# Sequence variants of a minibinder against dTTP/UTP pyrophosphatase

The target is a bacterial dTTP/UTP pyrophosphatase.

Target sequence: MLKSLILASASPRRQELLNQIGLKFITDPSDIDEDMPATADFGNLVAELALRKALAVSGKYENGIIIGADTIVVLDNEIFGKPADRSCARKMLSRLSGCWHSVFTGVALVDAATSHSINQFEESQVKFKNLTESEIQNYIDSGEPMDKAGAYGIQGKGALFVEKICGDYYNIVGLPLFRLNNMLKSFGINLL

Starting binder: MLTLEEKFEQVYEQAEEFAREKGLRLRARVLTQENESGPSPAYALWLYDENGIAVLITINPQFGVGVDRVGNSKVRFRYRLRE

Structure prediction before any mutation:
Amino acid sequence: MLKSLILASASPRRQELLNQIGLKFITDPSDIDEDMPATADFGNLVAELALRKALAVSGKYENGIIIGADTIVVLDNEIFGKPADRSCARKMLSRLSGCWHSVFTGVALVDAATSHSINQFEESQVKFKNLTESEIQNYIDSGEPMDKAGAYGIQGKGALFVEKICGDYYNIVGLPLFRLNNMLKSFGINLL
Amino acid sequence: MLTLEEKFEQVYEQAEEFAREKGLRLRARVLTQENESGPSPAYALWLYDENGIAVLITINPQFGVGVDRVGNSKVRFRYRLRE
């Protein structure tokens, strides 16, 4: 009997990624009040936050595999969150302009029945082209930056800023599918 | 310097008392956690009632004791570790 898969995330992008690979799952967002430890160990940080999100949801179930995830954007050892306003979005985009930055996504699996868990992280690097002031303003005017870490999304119009990437593209979107598949295999779940 | 198990024992005891005072229930689990560095022991505790989980407490070697409110809960659990 296959165990149910539960995505502990409200992110539409993570749901779309799982749908892309034909995974059957239900969604039960974690609704955790995030407490972000101060640390420069960004990979283990996002892995821990992903685990906490999965644990919060797993307590509601007697059975099932809970998938938790957390994503941050990092430039010069500084975490870029969602911009508070348009001025903040402009500053973020100006700082990212012409630079490599990192995207870290943590992923956790928790078996609700046994409490067996794994949490891992993926790091990808993203290079922005040099942005003009008009490109930054037009992108902000679209509204796309305002609900996204680092004031951009790679799947939308922000794709036009990305000159190249190093690493897992799906990690940058919000869920590293290659790593997730290997983690699911370790739980005895084979997608192919 | 407290071991991971000693931290769990102190936090569990305080969470149990807090649960009694607030009319909450407490569940605790030892996590069988694996990461890229191999097995890593950890603990999770849930404080909850008929409306659901209000607080998640996590205890692990790298991040110590974490206390997270769940579902916009206004329940505030605080703890004190003693050596």
């Amino acid at each position: 009997m296959l165990k149910s898969l539960i995505l502990a995330s409200a992110s539409p992008r993570r749901q779309e990624l799982l749908n892309q690979i034909g995974l059957k799952f239900i969604t039960d967002p974690s609704d955790i009040d995030e407490d972000m430890p101060a640390t420069a160990d960004f990979g283990n940080l996002v892995a821990e936050l992903a685990l906490r999100k999965a644990l919060a949801v797993s307590g509601k179930y007697e059975n099932g595999i809970i998938i938790g995830a957390d994503t941050i954007v990092v430039l010069d050892n500084e975490i870029f969150g969602k911009p508070a306003d348009r001025s903040c979005a402009r500053k973020m985009l100006s700082r990212l302009s012409g630079c490599w930055h990192s995207v870290f996504t943590g992923v956790a699996l928790v078996d609700a029945a046994t409490s067996h868990s794994i949490n891992q992280f993926e790091e990808s690097q993203v290079k922005f082209k040099n942005l003009t002031e008009s490109e930054i303003q037009n992108y902000i005017d679209s509204g796309e930056p305002m609900d996204k870490a680092g004031a951009y999304g790679i799947q939308g119009k922000g794709a036009l800023f990305v000159e190249k990437i190093c690493g897992d593209y799906y990690n940058i979107v919000g869920l590293p599918l290659f790593r997730l598949n290997n983690m699911l295999k370790s739980f005895g779940i084979n997608l192919l | 310097m407290l071991t991971l198990e000693e931290k769990f024992e102190q936090v569990y005891e305080q969470a149990e008392e807090f649960a009694r005072e607030k009319g909450l229930r407490l569940r605790a689990r030892v996590l069988t956690q694996e990461n890229e560095s191999g097995p890593s022991p950890a603990y999770a505790l849930w404080l909850y009632d008929e409306n659901g989980i209000a607080v998640l407490i996590t205890i692990n070697p790298q991040f110590g004791v974490g206390v997270d409110r769940v579902g916009n809960s206004k329940v505030r659990f605080r703890y004190r570790l003693r050596e």

All structures and effects on binding are computed predictions, not measurements.

## 1. W46L and F63W

Binder Trp46, on strand 2, hydrogen-bonds to the target's Leu55 backbone and contacts Gly59. Binder Phe63, on strand 4, rests against target Pro37, Asn44, Leu45 and Glu48. The variant is predicted to bind far less strongly than the starting design. Leu46 loses the hydrogen bond and only grazes the helix, while Trp63 adds target Met36 and Thr39. Lost anchoring at 46 or excess bulk at 63 could be responsible.

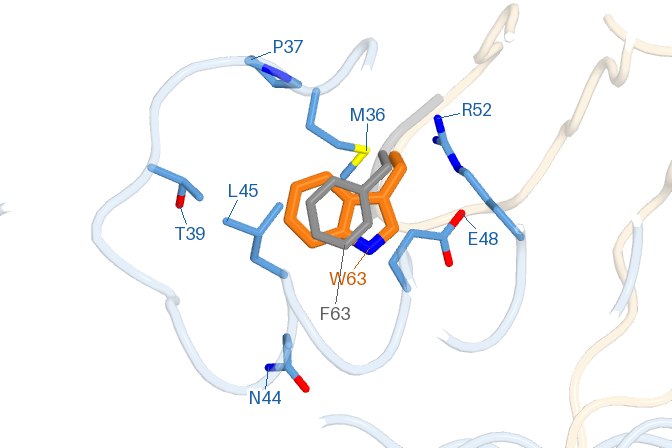
F63W near target Pro37, Asn44, Leu45 and Glu48, with the old side chain gray, the new one orange and target residues blue. In every panel, a dashed line is a polar contact in that particular model; the text goes by what most predictions agree on, which may be fewer bonds.

## 2. L31I and V70Y

Binder Leu31, on strand 1, contacts target Leu55, and the binder's loop residue Val70 contacts target Ile32 and Ala56. Introduced together, the mutations produce a predicted loss in binding. Both residues keep their partners, and Tyr70 adds a hydrogen bond to the Ala56 backbone, so the contacts do not explain the loss.

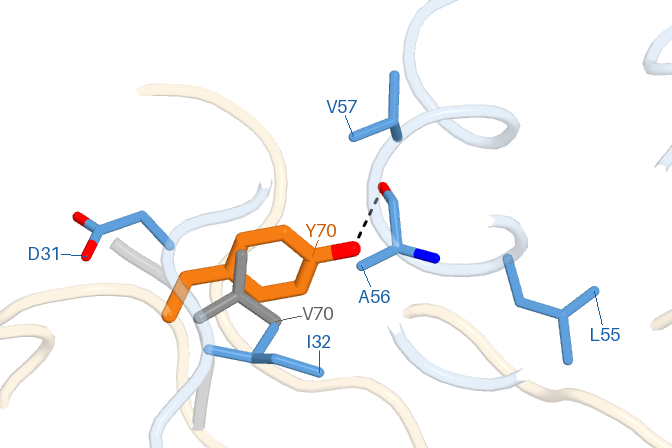
V70Y beside target Ile32 and Ala56.

## 3. T32Y

Binder Thr32, on strand 1, makes backbone hydrogen bonds with target Ser115, His116 and Ser117. Per the model, T32Y probably leaves recognition of the target intact. Tyr32 keeps only the Ser117 pairing, which may suffice to hold the strands together.

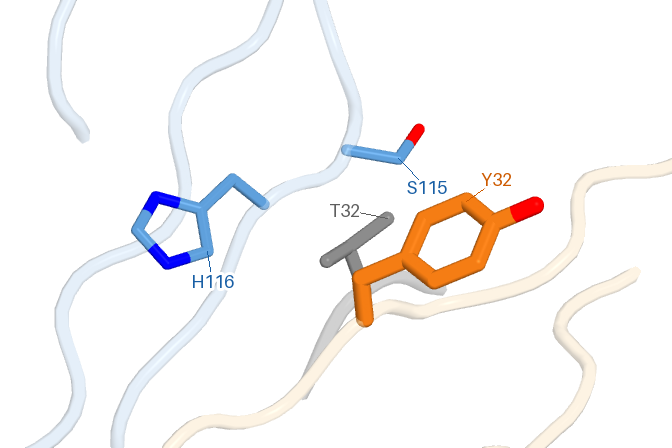
T32Y beside target Ser115 and His116.

## 4. Q33R and L56R

Binder Gln33, on strand 1, hydrogen-bonds to target Asn119, and binder Leu56, on strand 3, lies against target Arg52, Leu55 and Ala56. When both mutations are modeled, the complex is severely destabilized. The binder cannot be placed reliably, so its contacts are unknown. Burying a charge on a largely nonpolar patch beside Arg52 is a plausible cause, though neither mutation is tested alone.

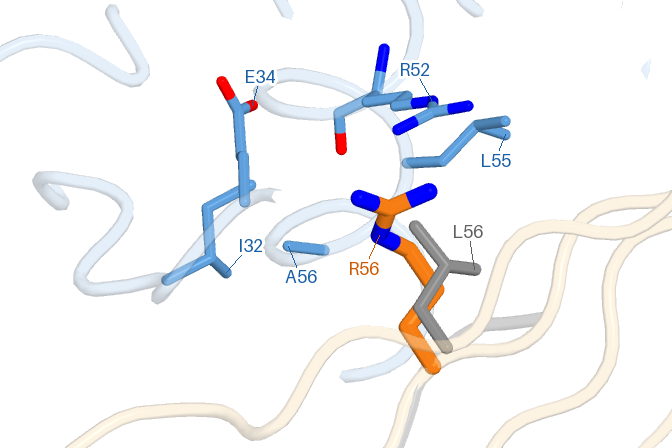
L56R near target Arg52, Leu55 and Ala56.

## 5. N60T

Binder Asn60, on strand 3, hydrogen-bonds to target Glu48. If N60T were made, binding would probably be improved. Thr60 keeps the hydrogen bond and also packs against Glu48. Its methyl group and its preference for β-strands may both help. This variant becomes the running best.

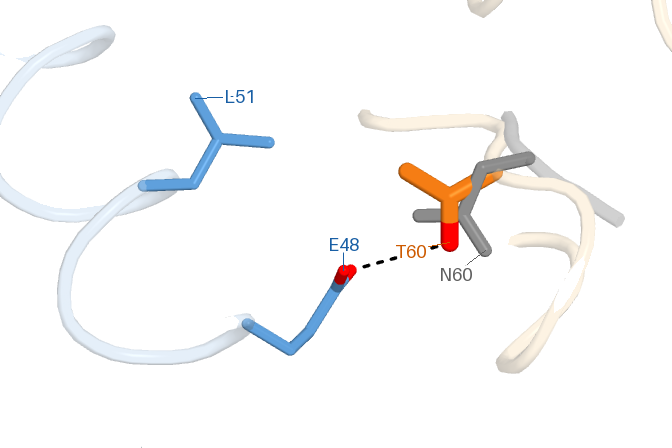
N60T beside target Glu48 and Leu51.

## 6. R69Y

Binder Arg69, on strand 4, forms both a backbone pairing and a salt bridge with target Asp33. With R69Y, the binder likely ranks alongside the running best. Tyr69 retains only the backbone pairing, suggesting that the salt bridge contributes little.

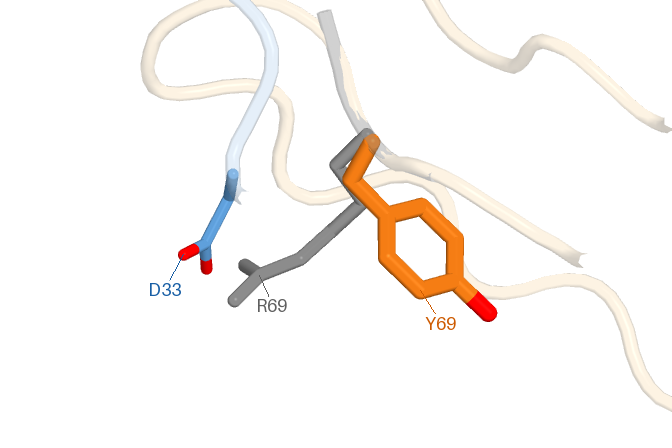
R69Y beside target Asp33.

## 7. R29K and Q33L

On strand 1 of the running best, Arg29 contacts target Ser115, while Gln33 touches target Ser117 and hydrogen-bonds to Asn119. The variant is predicted to bind more strongly than the running best. Lys29 hydrogen-bonds to the target's Ala112 backbone, and Leu33 nestles against target Leu51, Ser117 and Ile118. Binder Glu34 also gains a hydrogen bond to target His116. Leucine plausibly suits its nonpolar neighbors better than glutamine, but the gain belongs to the pair. Both mutations join N60T in the running best.

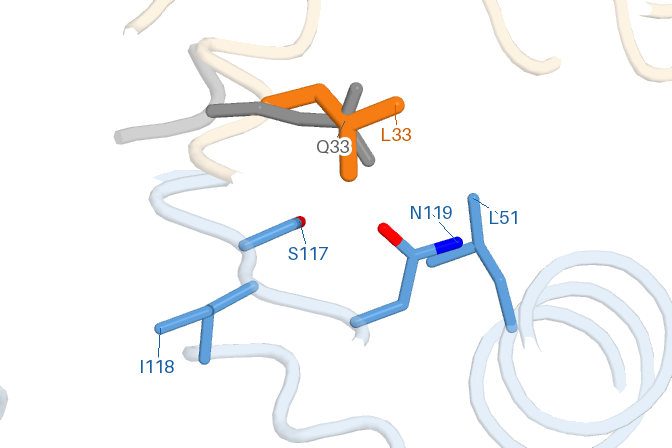
Q33L among target Leu51, Ser117, Ile118 and Asn119.

## 8. V30R and N35H

Binder Val30, on strand 1, only brushes target Ser115, as the binder's loop residue Asn35 does target Asn119. The mutations produce no net change in predicted binding. Arg30 remains marginal and His35 finds no stable partner, consistent with peripheral positions.

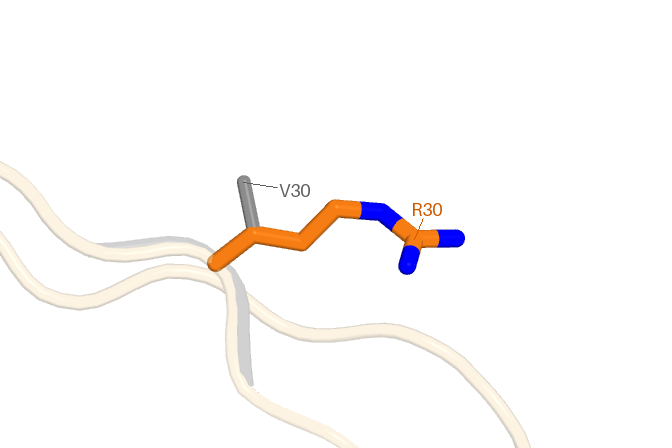
V30R, with no target residue close enough to be drawn.

## 9. D68L and R69P

Binder Asp68, on strand 4, forms a salt bridge with target Arg52, contacts target Glu34 and hydrogen-bonds to the target's Asp35 backbone. Binder Arg69 engages target Asp33. Per the model, the mutations probably leave recognition intact. Both salt bridges disappear, but Leu68 lies against Arg52 and Pro69 keeps a backbone hydrogen bond with Asp33. Neither charge pair appears essential.

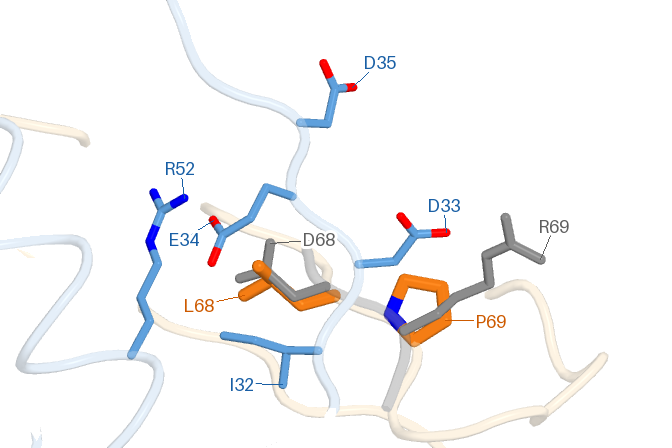
D68L and R69P near target Asp33, Glu34, Asp35 and Arg52.

## 10. L31E and N35S

Binder Leu31 contacts target Leu55, and binder Asn35 skims target Asn119. When L31E and N35S are modeled, the stability of the complex is essentially unaffected. Glu31 touches Leu55 and target Ser115, while Ser35 stays marginal. Glutamate's methylene groups may replace enough of the leucine surface.

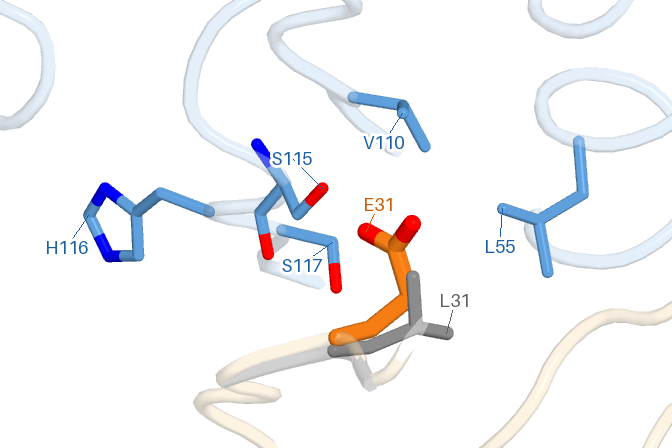
L31E near target Leu55 and Ser115.

## 11. L33I

Binder Leu33 sits against target Leu51, Ser117 and Ile118. If L33I were made, binding would probably be about the same. Ile33 only lightly touches target Leu51, Ser117 and Asn119, so nonpolar character may matter more here than a close fit.

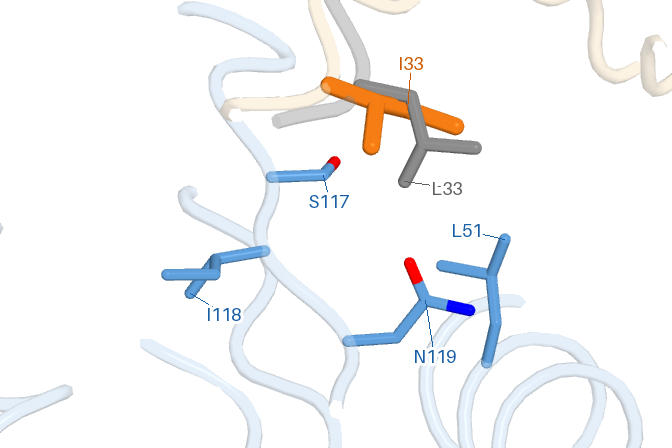
L33I among target Leu51, Ser117, Ile118 and Asn119.

## 12. E34S

Binder Glu34, on strand 1, hydrogen-bonds to target His116, contacts His116 and Ile118, and pairs with the Ser117 backbone. With E34S, the binder likely ranks level with the running best. Ser34 loses His116 but keeps the rest, suggesting that the strand pairing matters more than the side chain.

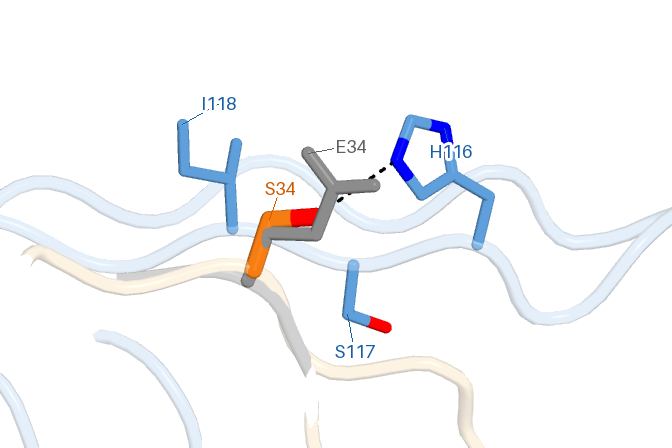
E34S beside target His116, Ser117 and Ile118.

## 13. D68Q

Binder Asp68 engages target Glu34, Asp35 and Arg52. The D68Q variant is predicted to bind about as strongly as the running best. Gln68 simply rests against Arg52, and binder Thr58 loses its own contact with that residue. As with leucine, a neutral side chain seems sufficient.

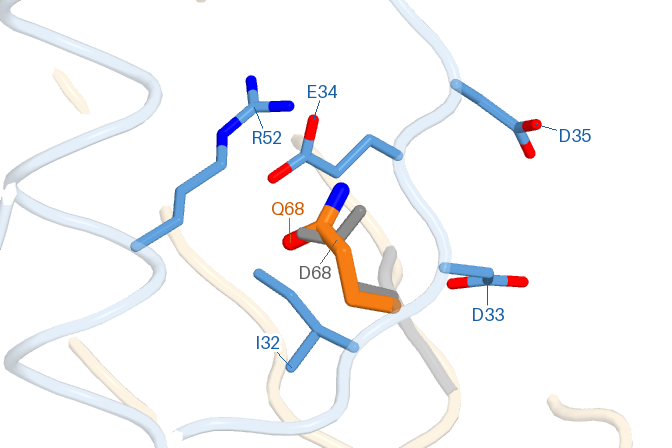
D68Q near target Glu34, Asp35 and Arg52.

## 14. E36K

Binder Glu36, in the loop after strand 1, forms a salt bridge with target Arg179. Introduced into the running best, E36K produces no net change in predicted binding. Lys36 has no lasting target contact and can probably turn toward solvent, avoiding repulsion.

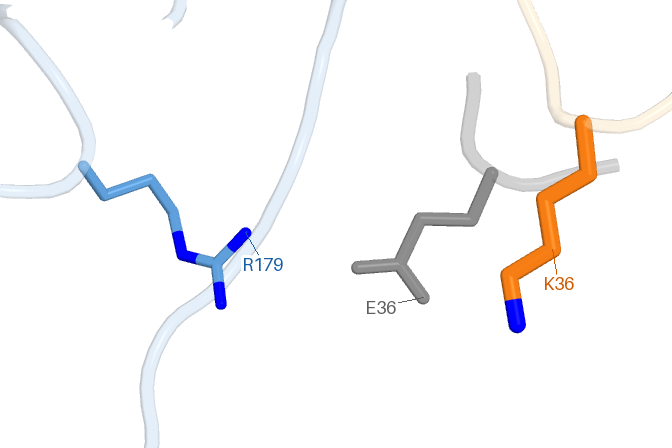
E36K near target Arg179.

## 15. L33Q and I53R

Binder Leu33 contacts target Leu51, Ser117 and Ile118, and the binder's loop residue Ile53 covers target Gly59 and Lys60. Per the model, the mutations probably impair recognition severely. Gln33 regains its hydrogen bond to target Asn119 but gives up the leucine's packing, and Arg53 makes no stable contact, perhaps repelled by Lys60. Two nonpolar contacts go at once, so their shares of the loss are unknown.

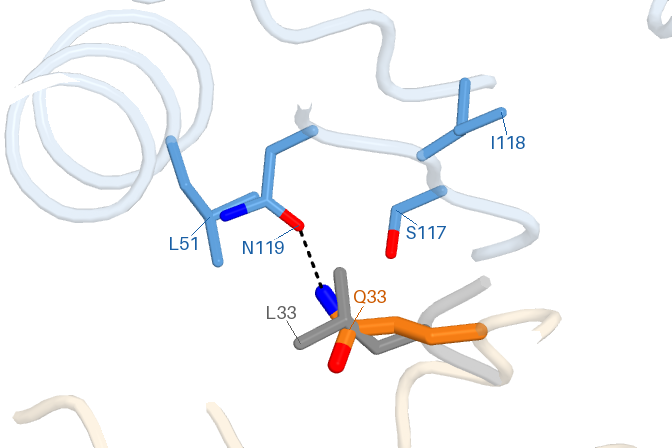
L33Q among target Leu51, Ser117, Ile118 and Asn119.

## 16. F63R and D68R

Binder Phe63 contacts target Pro37, Asn44, Leu45 and Glu48, and binder Asp68 forms its salt bridge with target Arg52. When both arginines are modeled, the complex is destabilized. Arg63 keeps only Leu45 and Glu48, while Arg68 touches target Asp33 and brings a positive charge close to Arg52. Reduced packing, repulsion or both may be responsible.

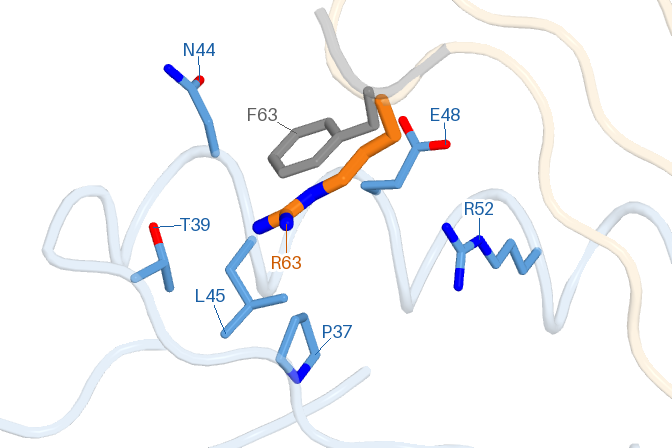
F63R near target Pro37, Asn44, Leu45 and Glu48.

## The final design

The best design overall is variant 7, which carries R29K, Q33L and N60T. It is predicted to bind better than the starting design, with a confidently modeled interface.

Final sequence: MLTLEEKFEQVYEQAEEFAREKGLRLRAKVLTLENESGPSPAYALWLYDENGIAVLITITPQFGVGVDRVGNSKVRFRYRLRE

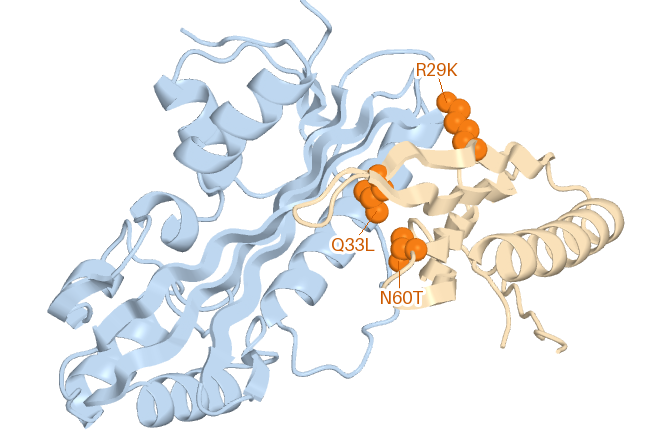
The final complex, with the target pale blue, the binder pale orange and side chains that differ from the start as orange spheres.

## What the target wants from a binder

The predictions favor a sheet that lies across the target's helix from Asn44 to Lys60 and makes backbone hydrogen bonds at both edges. Binder positions 32 and 34 pair with target Ser115 and Ser117, and positions 69 and 71 with target Asp33 and Asp31. The side chains at 32, 34 and 69 can vary.

Between these edges, the predictions favor mostly nonpolar side chains: leucine or isoleucine at binder position 33 near target Leu51, with Trp46, Ile53, Leu56 and Phe63 along the helix. Those last four were changed only in double variants, so their individual importance is inferred. Threonine at binder position 60, facing target Glu48, is the only gain traced to one mutation, while Lys29 is supported only together with Leu33.

The salt bridges from binder positions 36, 68 and 69 appear dispensable, and positions 30, 31 and 35 tolerate polar replacements. The predictions argue against trading the central nonpolar residues for arginine, and suggest caution with positive charge near target Arg52 or Lys60. Larger aromatics at binder positions 63 and 70 add contacts, yet both occur in variants with weaker predicted binding.